Shaping a Minibinder Against a STAS Domain Protein

We start with an 86-residue minibinder that lays two helices against a largely helical surface of its target, a STAS domain-containing protein from Pseudomonadota. All the structures and binding changes here come from computer modelling, and none has been measured.

The target sequence: MGALDLAALLGEPTSVLLVAGLQALWRERVAARSATLSVATMRGVEPPAEEMFGIEEVAVLLRRLGATPSSI

The starting design: MSEEEKDETIEDIYNTTKRFFDFNKNRISQFLREKIESMKENASKKSTERFEKEVKKKQKELFDLMDKILDLIKAEIERRKAEKAQ

Modelled complex:
Amino acid sequence: MGALDLAALLGEPTSVLLVAGLQALWRERVAARSATLSVATMRGVEPPAEEMFGIEEVAVLLRRLGATPSSI
Amino acid sequence: MSEEEKDETIEDIYNTTKRFFDFNKNRISQFLREKIESMKENASKKSTERFEKEVKKKQKELFDLMDKILDLIKAEIERRKAEKAQ
Repeated sequence: MGALDLAALLGEPTSVLLVAGLQALWRERVAARSATLSVATMRGVEPPAEEMFGIEEVAVLLRRLGATPSSI
Repeated sequence: MSEEEKDETIEDIYNTTKRFFDFNKNRISQFLREKIESMKENASKKSTERFEKEVKKKQKELFDLMDKILDLIKAEIERRKAEKAQ
């Protein structure tokens, strides 16, 4: 399936907010992983597996909606 | 795209997004609970309370955004249903 036209389906305000919200979730999950890695390194313990943060899952959903993660 | 295909697609977007947001709310809540419990063992009570307050504020802001998004998509679904019933 090609990229969805979210604006045509949901209206532009809602479609923009949906994408922005998923991008905010993606950023939150990345920040959580980064903070956890830093603390684990300082304490000398094993960090949780990357998959436990769900970063790629958010990215996959964004791509299905015709968008990309917000890279900072 | 036909109106029927649009309705099906919007419903799929809603259901998928809702399931995904619910799953991630649980994941985030569990992770923060575990982190706060760990801090109670390793940090001062004042430091733990300050951290917990800030983190819960950010969590609430994100969860409120998720809820608003779902409400808006659901409202569009209901609006389209009302138009068809006329």

On the binder's first helix, I10 rests against target L9 and L10, while F20 sits among target L22, L25, E57, V58 and L61. Further along, binder R27 forms a salt bridge with target E57, binder I28 meets target E28 and R29, and binder F31 lies against target F53. The second helix brings L62, L65, M66, I69 and I73 onto a leucine-rich stretch of the target. Each mutant is made from the running best and compared with it, beginning with this design.

The first mutant is L65S, and predicted affinity decreases sharply. Binder L65 lies against target L17 and G21, where a leucine can fill the space over a residue that has no side chain. With serine, the binder cannot be placed reliably. A small polar group probably leaves that hydrophobic spot uncovered.

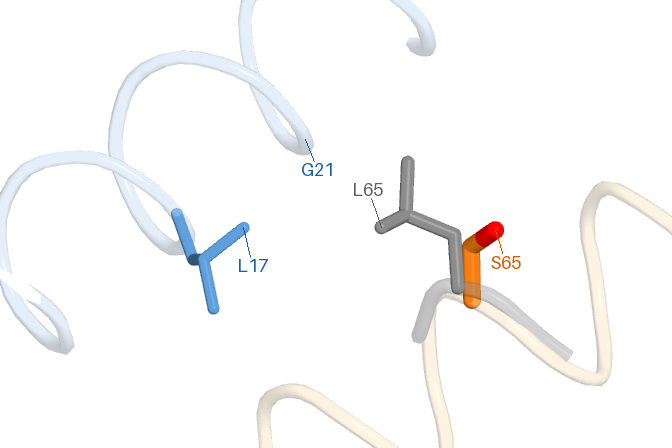
L65S beside target L17 and G21, with the old side chain in gray, the new one in orange and target residues in blue. Each close-up shows one of several predicted models, with close polar atoms joined by dashes; the text follows the consensus of the predictions, so the two can differ.

At the same position, L65R gives a much poorer predicted binder. Again there is no dependable model of the complex. Arginine has the length that serine lacks, but it would bring a charge to the surface around target L17 and G21. Together, the two mutants suggest that this site needs a nonpolar side chain.

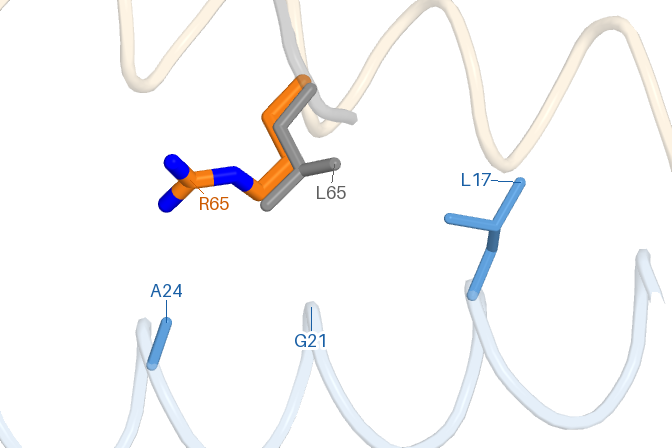
L65R with target L17, G21 and A24.

With F20M+I69L, computed binding goes down steeply. These mutations alter both helices, replacing the ring that sits among target L22, L25, E57, V58 and L61, and the isoleucine that covers target L17 and L18. The resulting complex is too uncertain to read, and this pair alone cannot tell us which mutation is responsible.

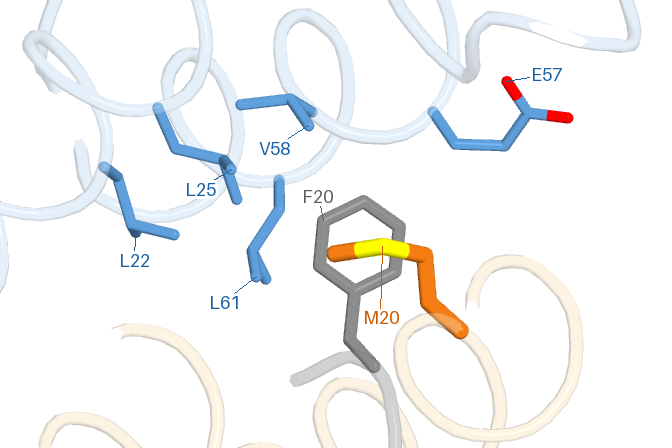
F20M among target L22, L25, E57, V58 and L61.

Next comes F23L, and predicted affinity increases. On the binder's first helix, the phenylalanine only grazes target E57, and the leucine does the same, so the contacts do not explain the gain. F23L is carried forward in the running best.

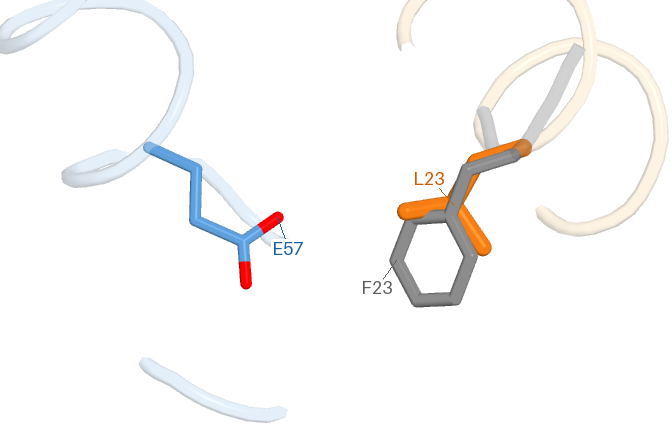
F23L next to target E57.

I10V leaves computed binding about where it was. Valine is a carbon shorter than isoleucine but still reaches target L9 and L10, and binder R80 gains a hydrogen bond to the backbone of target L9. Either branched side chain seems adequate here. The running best keeps I10.

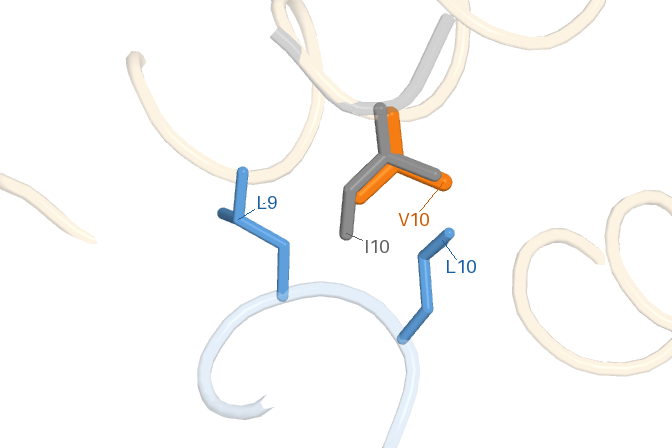
I10V with target L9 and L10.

For R27V, predicted affinity decreases a great deal. In the running best, this first-helix arginine pairs with the negative charge of target E57. Valine has neither the reach nor the charge to do so, and no trustworthy bound arrangement emerges. The loss of the salt bridge is a likely cause.

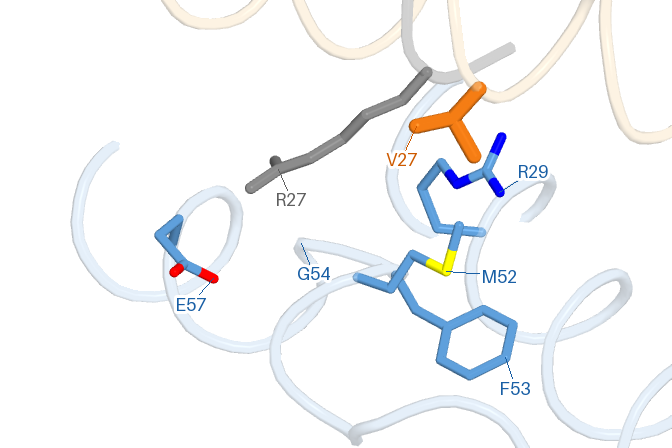
R27V near target R29, M52, F53, G54 and E57.

Taken by itself, I69L makes a far poorer predicted binder. The isoleucine sits against target L17 and L18, whereas the leucine version has no reliable placement on the target. The two residues are equal in size but branch at different carbons, so shape appears to matter here. This mutation could also account for the result of F20M+I69L, which leaves the effect of F20M unknown.

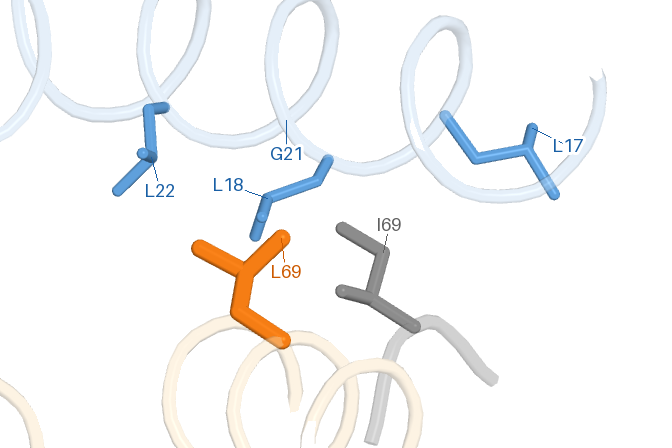
I69L against target L17, L18, G21 and L22.

Now take S38F, for which computed binding goes up. The serine, far along the binder's first helix, has no lasting contact with the target. Phenylalanine reaches target V39, M42 and R43, where its ring can cover nonpolar side chains and the hydrocarbon stem of the arginine. Elsewhere, binder F31 picks up target A35, while binder L62 loses target A24 and L25. The added hydrophobic patch probably outweighs that loss, and S38F joins the running best.

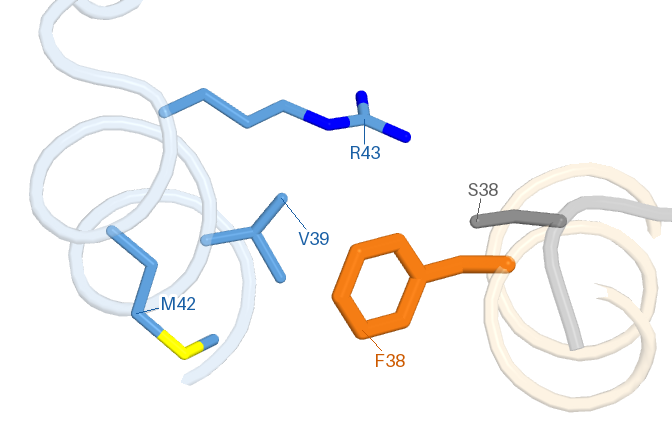
S38F with target V39, M42 and R43.

With F21K+L23F, predicted affinity increases. Binder F21 was lying against target L22 and L25, and the lysine only brushes L25. Position 23 returns to phenylalanine and now settles against target R29 and F53, where the leucine had merely skimmed target E57. Their neighbours adjust as well. Binder N24 and the backbone of binder F20 gain hydrogen bonds to target R29, and binder T17 meets target L18. In exchange, binder I13 leaves target L4, and binder F20 leaves target L22 and L25.

Leucine was preferred at 23 while F21 was present, so the two positions may be coupled, with the lysine perhaps letting the helix seat differently. Neither mutation is tested separately in this background, and both are carried forward.

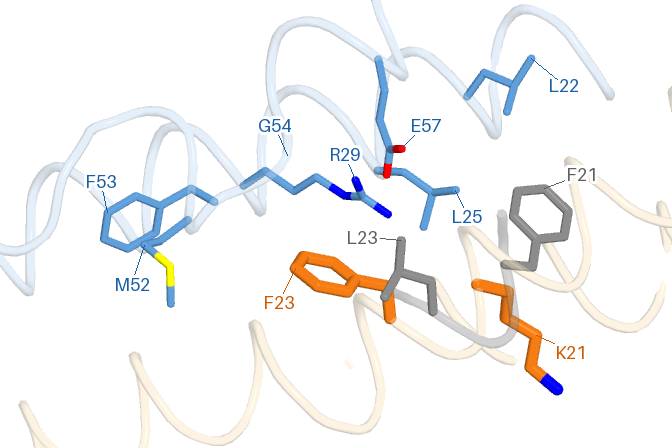
F21K+L23F amid target L22, L25, R29, F53 and E57.

F31L is about as good a predicted binder as the running best. Leucine keeps the phenylalanine's contact with target F53 and adds target A32, although binder I28 loses touch with F53. An aromatic ring seems dispensable here when another hydrophobic group takes its place. F31 stays.

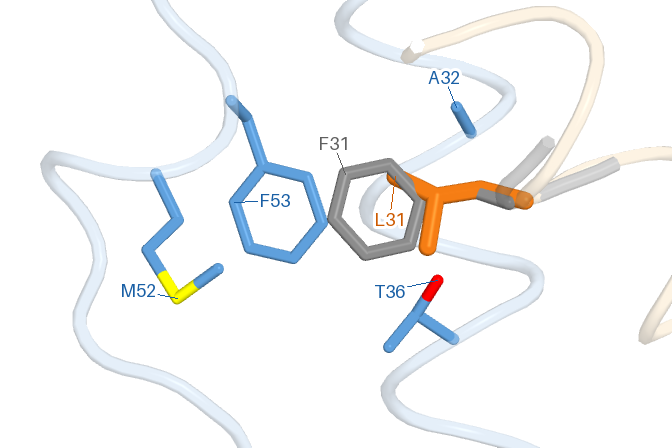
F31L beside target A32, T36, M52 and F53.

One helical turn away, I28L sends computed binding down sharply. The isoleucine spans target R29, A32 and F53, and of these the leucine retains only R29. In this background, moving the branch point appears to spoil the fit, and the running best is unchanged.

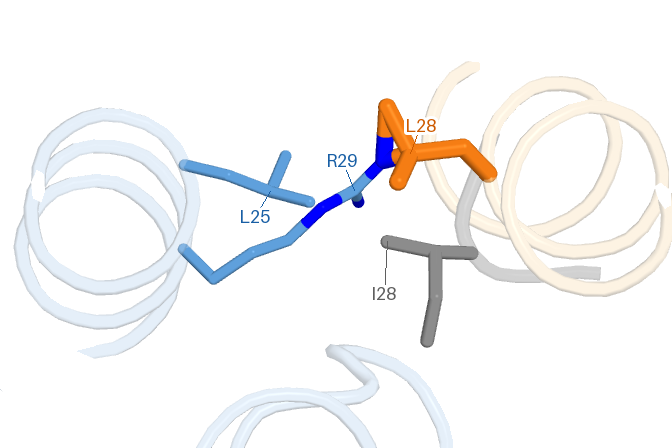
I28L near target L25 and R29, with the old binder laid onto the new pose.

F20W gives a poorer predicted binder. Like phenylalanine, tryptophan contacts target E57, V58 and L61 and keeps the backbone hydrogen bond to target R29. It even adds contact with target L22 and a hydrogen bond to target E57, but binder T17 comes away from target L18. The bulkier ring may disturb the seating of the helix, though the contacts alone do not settle the matter.

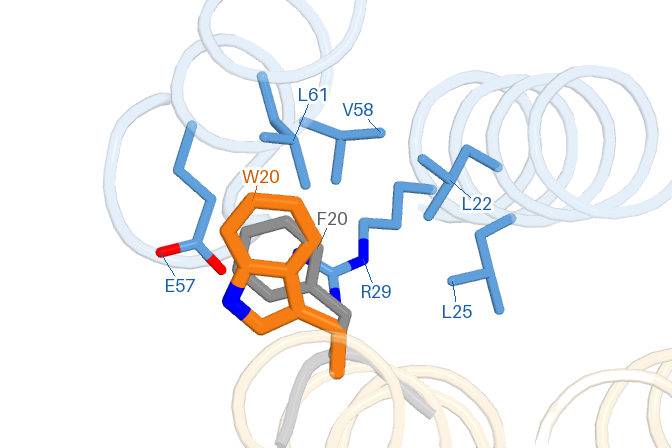
F20W surrounded by target L22, L25, R29, E57, V58 and L61.

With I10L+I28L, predicted affinity is essentially unchanged. At binder position 10, leucine holds on to target L10 but gives up target L9. At 28, leucine keeps target R29 and A32 and trades target F53 for E28. Binder L72 gains target T14, and binder T17 loses target L18. Since I28L alone was so costly, I10L seems to compensate from a distance, perhaps by letting the binder shift. Neither mutation is kept.

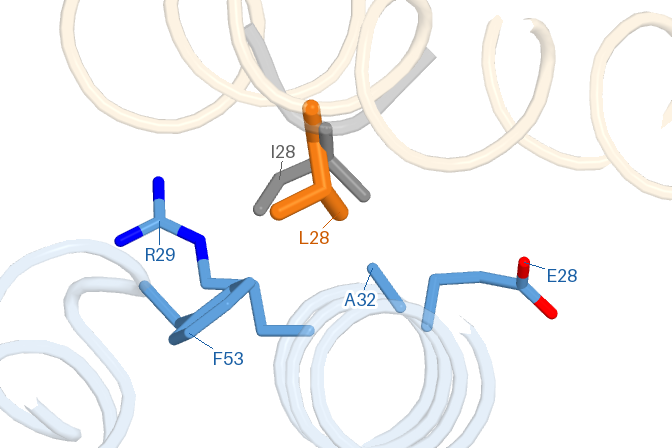
I28L with target E28, R29, A32 and F53.

On the second helix, M66L leaves computed binding level. Leucine covers target G21 and L25 just as methionine does, which suggests that either nonpolar side chain suits the site. Binder F20 regains target L25, binder T17 loses target L18, and the running best retains M66.

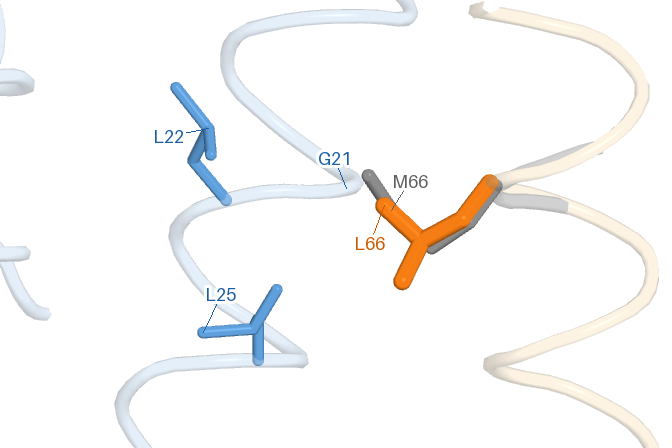
M66L against target G21, L22 and L25.

Predicted affinity also holds steady with K40R. Neither lysine nor arginine at this first-helix position makes a persistent contact with the target, and the positive charge is preserved. Binder I28 slips off target A32 with no evident cost. The mutation is not carried forward.

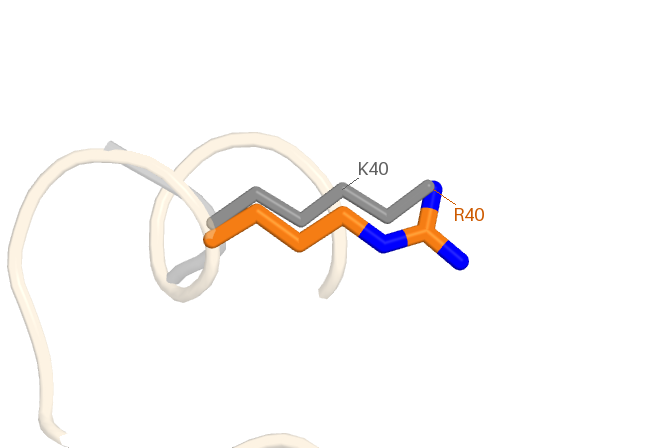
K40R, with no target residue close enough to be drawn.

F20I+L72S yields a predicted binder on a par with the running best. Isoleucine at 20 preserves the contacts with target E57, V58 and L61 and the backbone hydrogen bond to target R29, and it adds target L22 and L25. Meanwhile, binder F23 loses target F53. On the second helix, L72 was only in glancing contact with target T14 and L17, and serine just reaches T14. Both mutations seem tolerated, although opposing effects could be cancelling, and neither is kept.

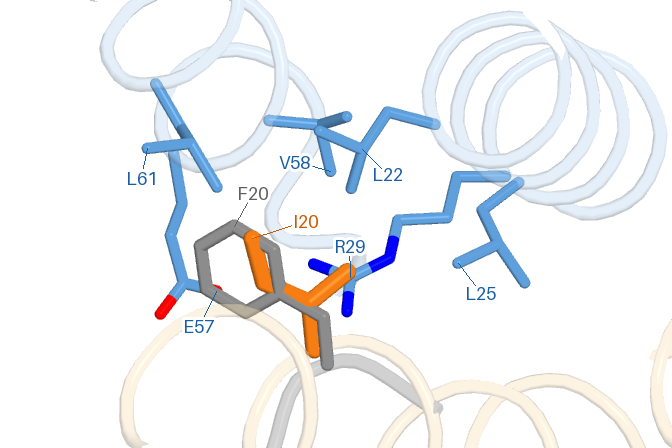
F20I among target L22, L25, R29, E57, V58 and L61.

The best design overall is therefore the one produced by F21K+L23F. Because position 23 has returned to phenylalanine, it differs from the start only by F21K+S38F. Its predicted affinity is far higher than that of the start, and its interface is modelled with confidence.

Its sequence: MSEEEKDETIEDIYNTTKRFKDFNKNRISQFLREKIEFMKENASKKSTERFEKEVKKKQKELFDLMDKILDLIKAEIERRKAEKAQ

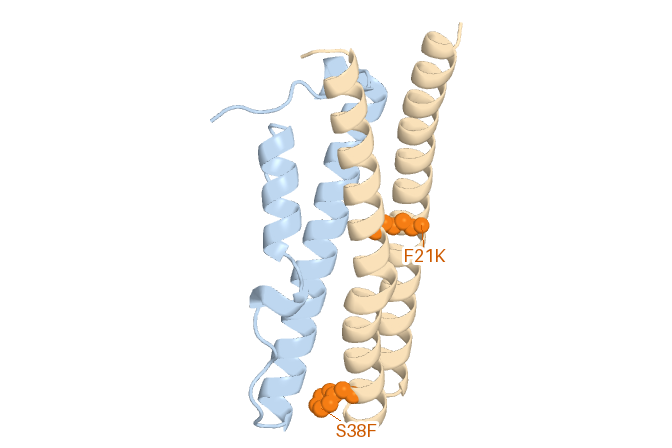
The whole final complex, with the target in pale blue, the binder in pale orange and the side chains that differ from the start as orange spheres.

So what does this target want from a binder? The predictions favor a long hydrophobic face spread over both helices. On the first helix, that means isoleucine or valine at 10, phenylalanine or possibly isoleucine at 20, isoleucine at 28, phenylalanine or leucine at 31, and phenylalanine at 38 to reach target V39, M42 and R43. On the second, it means leucine at 65 and methionine or leucine at 66 over target G21, with isoleucine at 69 against target L17 and L18.

The predictions also favor lysine at 21 together with phenylalanine at 23, an arrangement in which binder N24 and the backbone of binder F20 hydrogen-bond to target R29. Arginine at 27 is worth keeping, although its salt bridge is not among the final design's modelled contacts, where binder D12 pairs with target R64.

They disfavor serine or arginine at 65, valine at 27, tryptophan at 20, leucine at 69, and leucine at 28 as a lone mutation. On this surface, even exchanging isoleucine for leucine can sharply lower computed binding, so a hydrophobic side chain should be chosen for its shape as well as its size.